The target is a DUF2147 domain-containing protein from Brumimicrobium.

Target sequence: MNNALLILMLSFFSFVSHTQTVEGIWQTFSESGELQSDVKLYVKNGKLYGKMLKFYNSKANQNDKKCLKCKGERKNQPLVGLTFMNGLSKSGDEWEGDEVLLDPENGKEYDGKIWLINENKLAMRGYLGWLYETQYWKRKQ

Starting minibinder: EVILSKNSLFDFPFVTMTESDVLEQIRDHLRRELPGASDAEIERLANEMLPSVVEKVKEALGDREPMSDQ

Folding the sequences together gives this model.
């Protein structure tokens, strides 16, 4: 009897899944720790996308900046609303892809990987061959 | 010292990478590729590789449009 109750309680506890997701609004920071931007991550048709939402730079016309060096549909698009993470695939607990990270300042795309450190901390890693650099983003609210 | 422009609206990977950061990654790469090499040999090879790896990073990032503080 007590074992059956324990099994039911464990089964109910296991029903509370870890619904942690990379989706949401994330804050990015400079090397010196200054808040730089808000970005939106979302999944569509099984792929992960990232969109620039807001820049905290001090200049009043920052939302007038455009991706002058981007290719195709993104050329000359405003940075606010620009998709800069473009179709990462899920691989286990990570999201990754080749040439999926757009740098809007040079228009180039790099290999990338995204994973959760915890529900409020995300790792974003860019690659140049075997070189890599990881940034950590904080979930907004 | 920082090798690349720091005028950035968004710190993309590698933008804030220093030569010291690159050197450490070269050391880590060499330790994986040459597991039997001494620390002294790793250090010598890493310093030999550093200039060319730094140039590859600069080439891969190209000219970036300055956005902050401009």
């Amino acid at each position: 009897m007590n074992n059956a109750l324990l099994i039911l309680m464990l089964s109910f506890f296991s029903f509370v899944s870890h619904t942690q997701t990379v989706e949401g609004i994330w804050q990015t920071f400079s090397e010196s720790g200054e808040l730089q931007s808000d970005v939106k991550l979302y999944v569509k048709n099984g792929k992960l996308y990232g969109k620039m939402l807001k820049f905290y730079n001090s200049k009043a016309n920052q939302n007038d900046k455009k991706c002058l060096k981007c290719k195709g549909e993104r050329k000359n698009q405003p940075l606010v609303g620009l998709t800069f993470m473009n179709g990462l695939s899920k691989s286990g607990d990570e999201w990754e892809g080749d040439e999926v990270l757009l740098d809007p300042e040079n228009g180039k795309e790099y290999d990338g990987k995204i994973w959760l450190i915890n529900e409020n901390k995300l790792a974003m890693r860019g690659y140049l061959g075997w070189l890599y650099e990881t940034q950590y983003w904080k979930r907004k609210q | 010292e920082v090798i690349l422009s720091k005028n950035s609206l968004f710190d993309f990977p590698f933008v804030t990478m220093t030569e010291s950061d690159v050197l450490e990654q070269i050391r880590d790469h060499l330790r994986r590729e040459l597991p039997g090499a001494s620390d002294a040999e790793i250090e010598r090879l890493a310093n030999e590789m550093l200039p060319s790896v730094v140039e590859k990073v600069k080439e891969a990032l190209g000219d970036r449009e300055p956005m902050s503080d401009q």

All structures and outcomes here are computed predictions, not experimental measurements.

## Trial 1

Binder D11 hydrogen-bonds to target E31, Q36 and Q135, F14 lies against the target's G126–E133 hairpin, and V57 meets target L128. What do D11N, F14L and V57I do?

Predicted affinity rises, and this design becomes the template, the base for further edits. N11 bonds to the target's F29 backbone, L14 keeps most hairpin contacts, and I57 meets target L131. Removing a negative charge near target E31 may help, though no edit is tested alone.

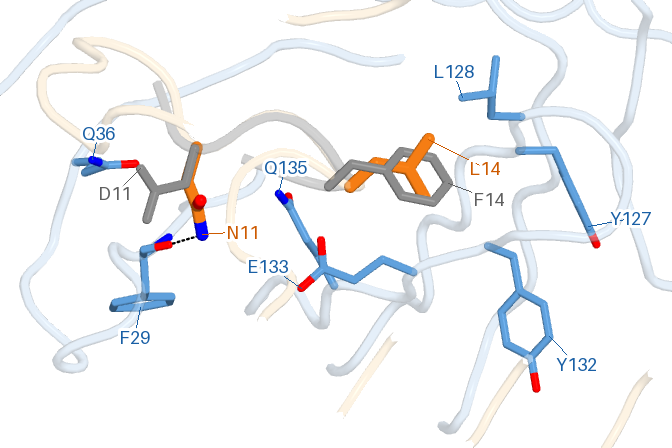
F14L and D11N near target F29, Q36 and Y132, with old side chains gray, new ones orange and target residues blue. Throughout, dashed lines are the polar contacts of just the one model drawn; a bond that most other predictions lack is treated as absent in the text.

## Trial 2

Binder F10 rests on target M52, F55 and F84, L14 on the hairpin, and R64 forms salt bridges with target D103 and E105. How do the loop edits F10R, L14V and R64H fare?

This is expected to be a weaker binder, so the template stays. The binder shifts, R10 and V14 only graze the target, and H64 has no lasting contact. Lost hydrophobic packing and charge pairing probably both matter.

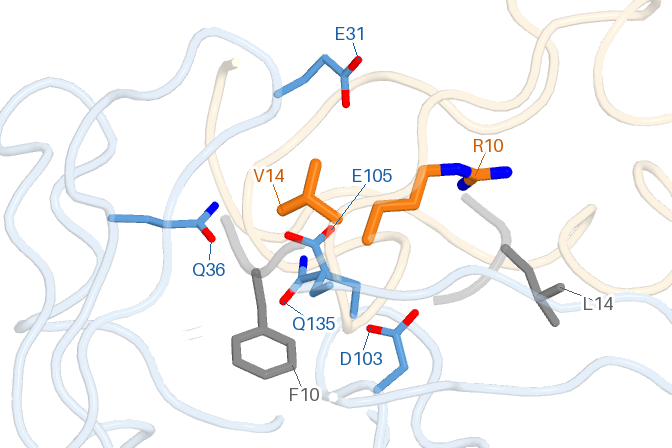
F10R and L14V near target Q36, D103 and E105, with the old binder overlaid on the new pose.

## Trial 3

Binder F10 occupies its hydrophobic patch, while in helix 2, M49 brushes target W130 and V53 meets target L131. What follows from F10Y, M49Q and V53I?

Predicted affinity holds about level, and the template is kept. Y10 retains the same partners, Q49 loses touch, and I53 meets target W130. The patch seems to accept either aromatic ring.

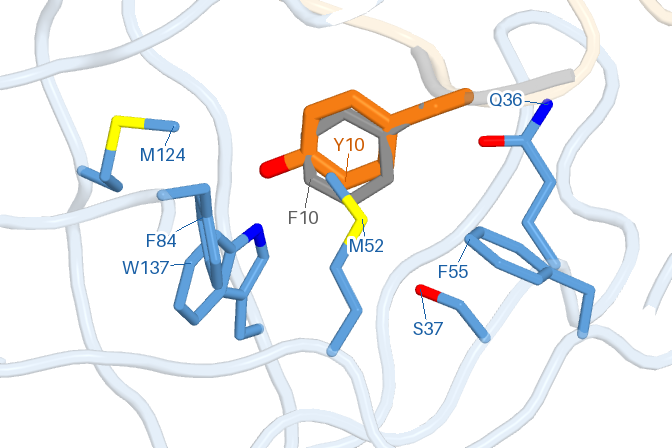
F10Y beside target M52, F55 and F84.

## Trial 4

Binder I26 touches target W130, R64 pairs with target D103 and E105, and E65 shares a backbone hydrogen bond with that E105. What about I26Y, R64L and E65F?

Predicted affinity falls sharply. In a shifted pose, Y26 still meets target W130, but L64 reaches only target N106 and F65 disengages. Releasing the target's acidic loop is the likely cost.

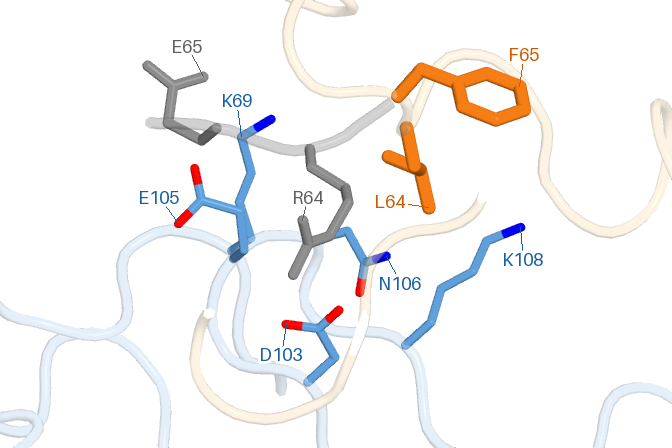
R64L and E65F near target D103, E105 and N106.

## Trial 5

Binder M17 leans on target E133, L61 on target Y110, and terminal Q70 is free. How do M17R, L61Y and Q70H compare with the template?

They are expected to give a weaker binder. R17 and Y61 keep those partners and H70 stays free, so these contacts explain little. Elsewhere, binder T16 loses its hydrogen bond to target E133, which may contribute.

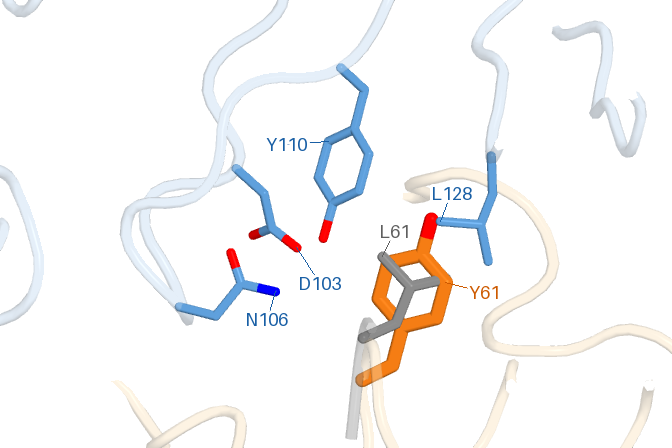
L61Y beside target Y110 and L128.

## Trial 6

Binder S8 hydrogen-bonds to target E105, N11 to target F29, Q36 and Q135, and M17 touches target E133. What happens with S8E, N11V and M17K?

Predicted affinity falls. K17 gains a salt bridge to target E133, but E8 sits near the like charge of target E105, and V11 trades its hydrogen bonds for contact with target F84. Those costs apparently outweigh the gain.

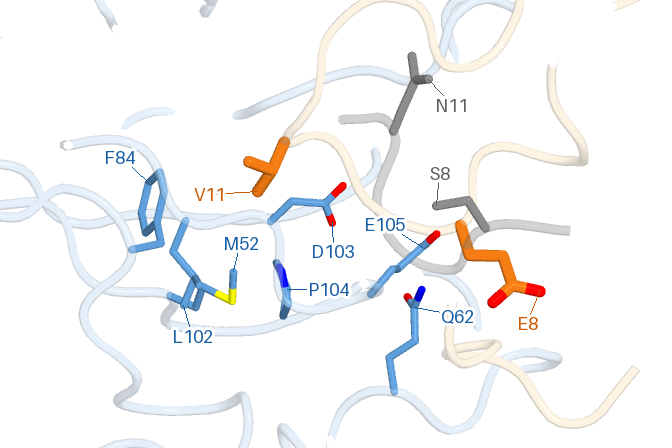
N11V and S8E near target F84 and E105, with the old binder overlaid on the new pose.

## Trial 7

Binder F10 covers target M52, F55 and F84, F12 contacts target L101–D103 and Y110, and L61 also meets that Y110. What do F10L, F12L and L61V bring?

A weaker binder is expected. L10 loses target F55, L12 keeps only target D103, and V61 leaves target Y110 for a backbone bond to target N106. The smaller side chains probably underfill these surfaces.

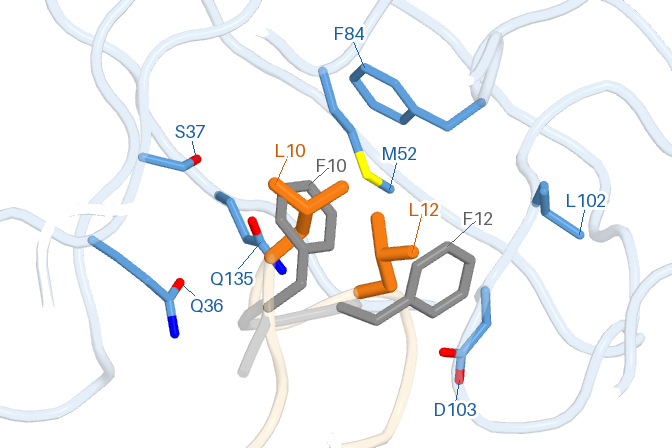
F10L and F12L near target M52, F84 and D103.

## Trial 8

Binder P13 nestles against target M124, G126 and Q135, Q25 bonds to the target's Y132 backbone, and E65 to its E105 backbone. What comes of P13R, Q25E and E65D?

Predicted affinity falls steeply. The binder moves, R13 pairs with target E133, E25 retains only target L131, and D65 detaches. One salt bridge seems a poor substitute for proline's fit and the lost hydrogen bonds.

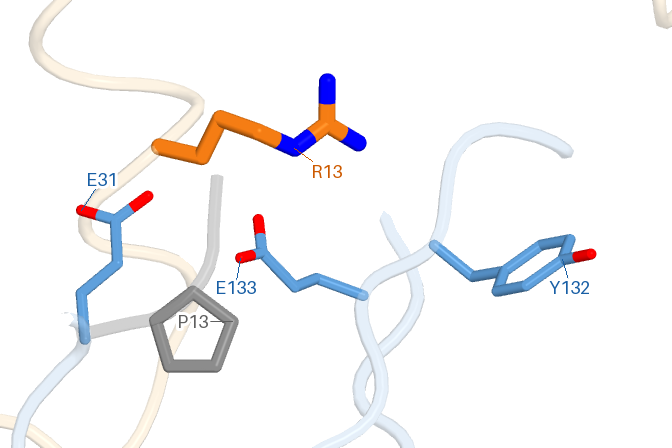
P13R near target E31 and E133, with the old binder overlaid on the new pose.

## Trial 9

Binder L14 lines the hairpin, T16 bonds to target E133, and M67 touches target K65 and E105. Where do L14F, T16A and M67L lead?

Predicted affinity is essentially unchanged, and the template stands. F14 adds target L131, L67 adds target L79, and A16 loses the hydrogen bond. Position 14 appears to accommodate either leucine or phenylalanine.

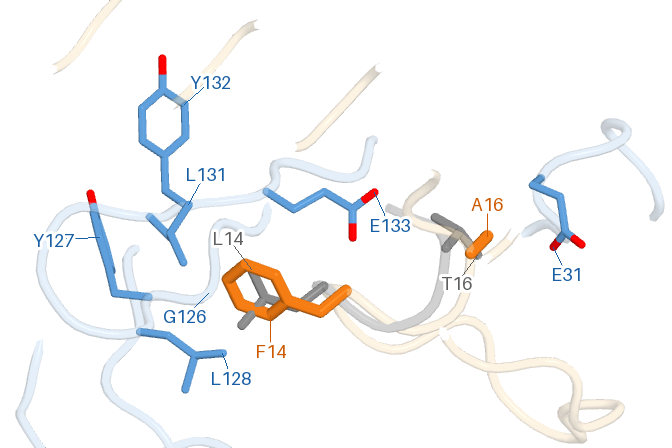
L14F and T16A near target E31, L131 and E133.

## Trial 10

Binder N11 bonds to target F29, Q36 and Q135, L14 sits on the hairpin, and V53 meets target L131. What is the effect of N11H, L14R and V53M?

The design is expected to be a weaker binder. M53 adds target W130, but H11 holds only target Q135 and R14 leaves the hairpin. That largely nonpolar surface probably suits a charged side chain poorly.

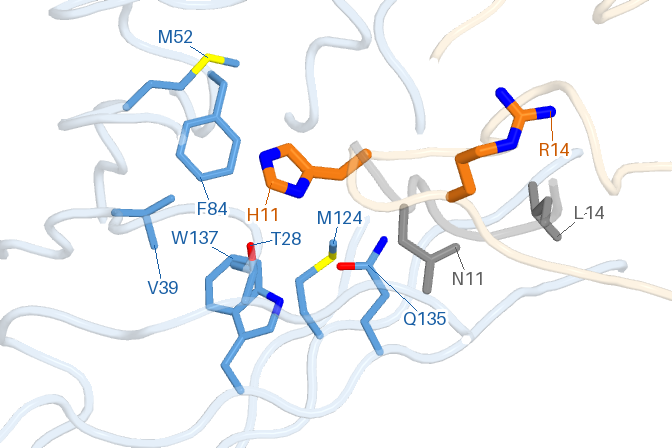
N11H and L14R with target M52, M124 and Q135, the old binder overlaid on the new pose.

## Trial 11

Binder S8 bonds to target E105, Q25 to target Y132, and D63 forms a salt bridge with target K69. How do S8N, Q25M and D63W turn out?

Predicted affinity falls a long way. The binder cannot be placed reliably, so its new contacts are unknown. Losing polar links is only a possible explanation.

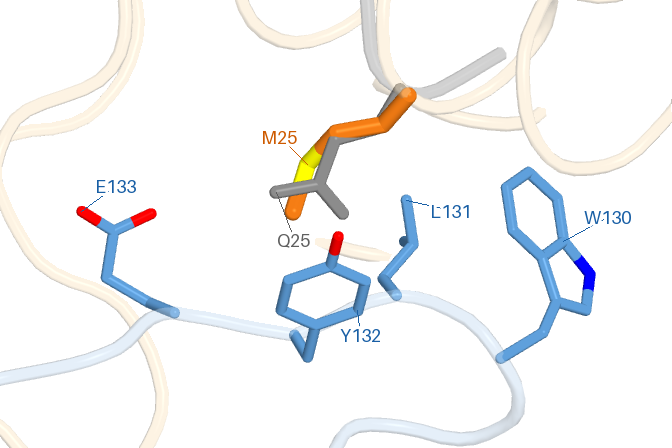
Q25M with target W130, L131 and Y132.

## Trial 12

Binder P13 fits against target M124, G126 and Q135, V15 skims target E133, and I57 meets target L131. What do P13E, V15I and I57L yield?

A much weaker binder is expected. The pose changes: L57 keeps its partner, but E13 makes only glancing contact and I15 nothing steady. As in trial 8, removing proline may disturb the loop's shape.

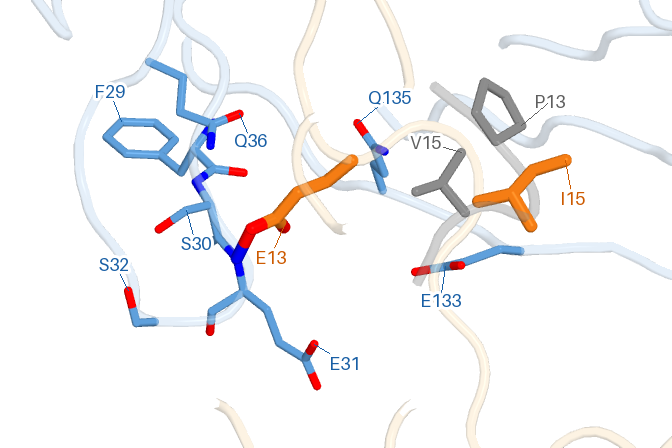
P13E and V15I near target E133 and Q135, with the old binder overlaid on the new pose.

## Trial 13

Binder K6 grazes target E31, I57 rests on target L131, and M67 on target K65 and E105. What about K6I, I57N and M67R?

Predicted affinity falls heavily. In a rearranged complex, I6 reaches the hairpin, R67 pairs with target E31, and N57 lies against target L128 and L131. A polar amide plausibly sits badly among leucines, though the rearrangement obscures the cause.

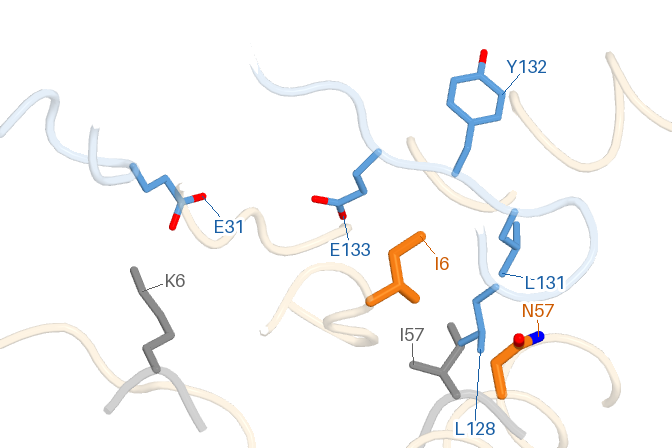
I57N and K6I near target L128, L131 and Y132.

## Trial 14

Binder L9 touches target Q62 and K65, while binder N47 and G62 have no steady partners. How do L9E, N47Q and G62K fare?

This is expected to be a stronger binder and becomes the template. E9 hydrogen-bonds to target S58, K62 brushes target N106 and K108, and Q47 stays free. The new bond may help, but E9 also lies near acidic target E105, so the explanation is incomplete.

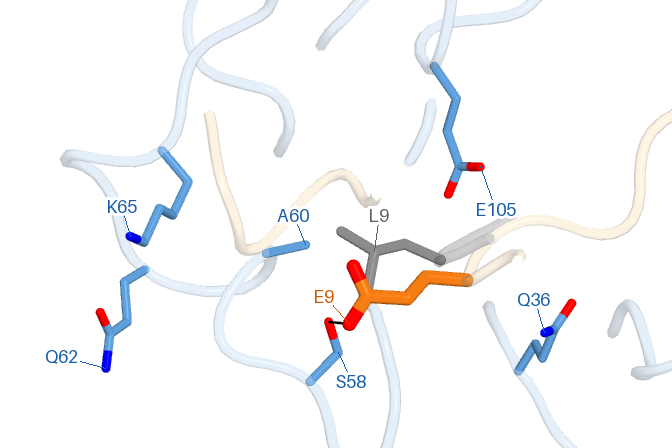
L9E near target S58, Q62 and E105.

## Trial 15

Binder L14 contacts the hairpin, T16 target E31 and E133, and R64 target D103 and E105. What follows from L14S, T16G and R64N?

There is a large fall in predicted affinity. The binder repositions, S14 and G16 scarcely reach the target, and N64 bonds to the backbone of target K69, N106 and G107. Those bonds probably cannot replace the hairpin packing and salt bridges.

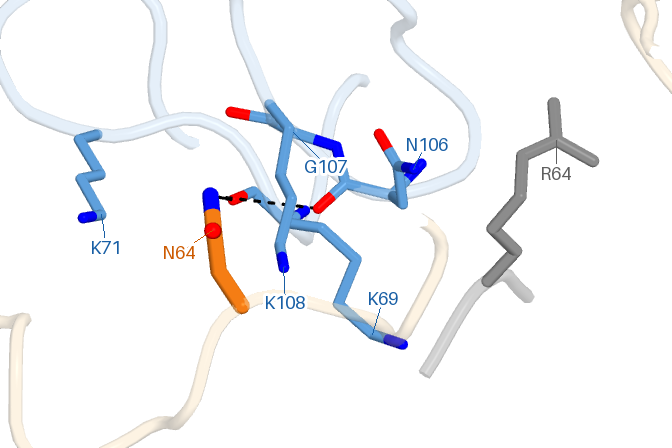
R64N near target K69, N106 and G107, with the old binder overlaid on the new pose.

## Trial 16

Binder S8 bonds to target Q36, E9 to target S58 and E105, and M67 touches target residues including F55, L79 and P104. What do S8A, E9F and M67D do?

Predicted affinity falls. F9 picks up target L79 and P104, but A8 makes only faint contact and D67 lets go. Aspartate seems ill suited to a mostly nonpolar site beside target E105.

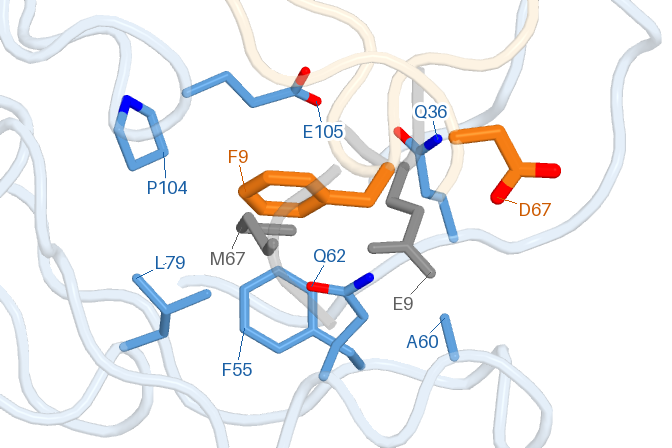
E9F and M67D near target L79, P104 and E105.

## Trial 17

Binder S8 bonds to target Q36, L14 covers the hairpin, and S68 contacts target K59 and K65. What happens with S8R, L14S and S68Y?

The result is expected to be a far weaker binder. R8 keeps its backbone bond and Y68 touches target K65, but S14 loses the hairpin packing. As in trial 15, serine is probably too small and polar here.

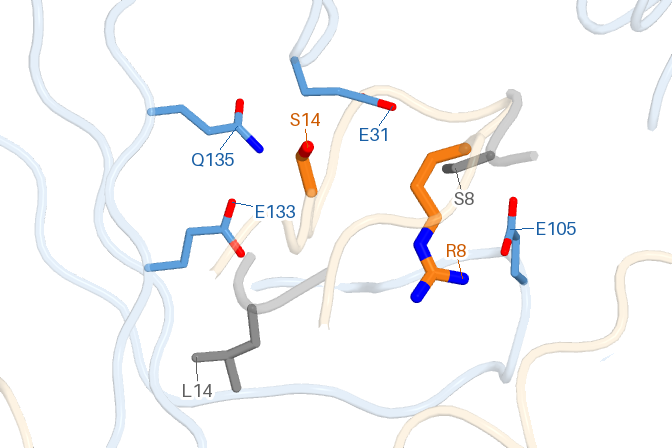
L14S and S8R near target E31, E105 and E133, with the old binder overlaid on the new pose.

## Trial 18

Binder T16 contacts target E31 and E133, D63 now only skims target K69, E105 and N106, and binder D69 is free. Where do T16G, D63G and D69Q lead?

Predicted affinity rises, making this the template. G16 and G63 bond through their backbones to target E133 and K69 respectively, while Q69 remains free. Glycine may let both loops settle closer, although no edit is isolated.

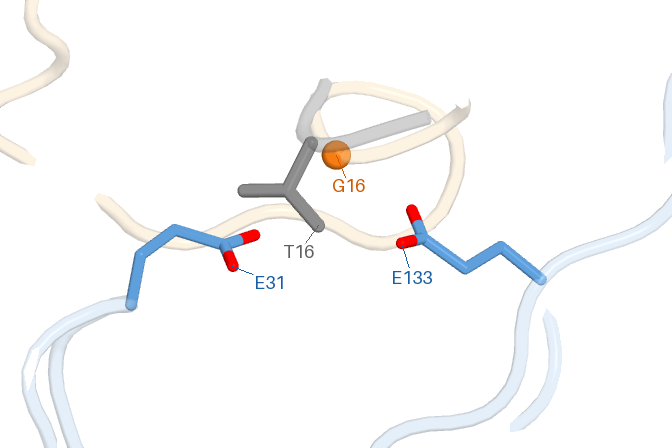
T16G beside target E31 and E133.

## Trial 19

Binder F10 lies on target M52, F55, P104 and E105, V22 grazes target L131, and G63 bonds to target K69. What comes of F10V, V22I and G63R?

Predicted affinity falls sharply. R63 gains salt bridges to target D103 and E105, and I22 changes little, but V10 keeps only target F55 and P104. Losing the ring, and perhaps glycine's flexibility, likely outweighs the added charge pairing.

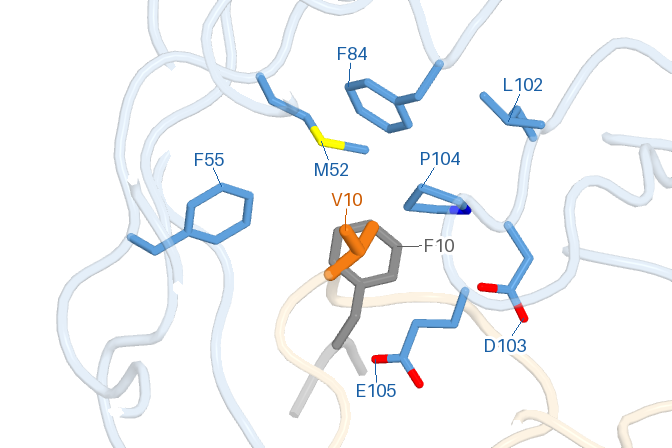
F10V near target M52, F55 and P104.

## What the target favors

The best design carries the edits of trials 1, 14 and 18 and is expected to be a much stronger binder than the starting one.

Final sequence: EVILSKNSEFNFPLVGMTESDVLEQIRDHLRRELPGASDAEIERLAQEMLPSVVEKIKEALKGREPMSQQ

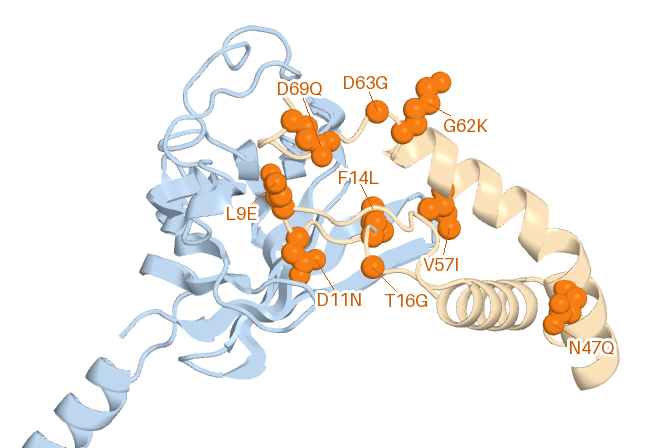
The final complex, with the target pale blue, the binder pale orange and changed side chains as orange spheres.

The predictions favor an interface built on binder positions 10–14: aromatic rings at 10 and 12, a hydrogen-bonding asparagine at 11, proline at 13, and leucine or phenylalanine at 14. Binder Q25 and hydrophobic helix residues at 26, 53, 57 and 61 support it along the target's hairpin and Y110. Binder R64 pairs with target D103 and E105, position 67 suits a nonpolar side chain, and glycines at 16 and 63 allow backbone hydrogen bonds.

The predictions disfavor designs that put small or charged residues at 10 or 14, shrink F12, replace P13 or R64, or make 57 or 67 polar, even when a new salt bridge forms in exchange.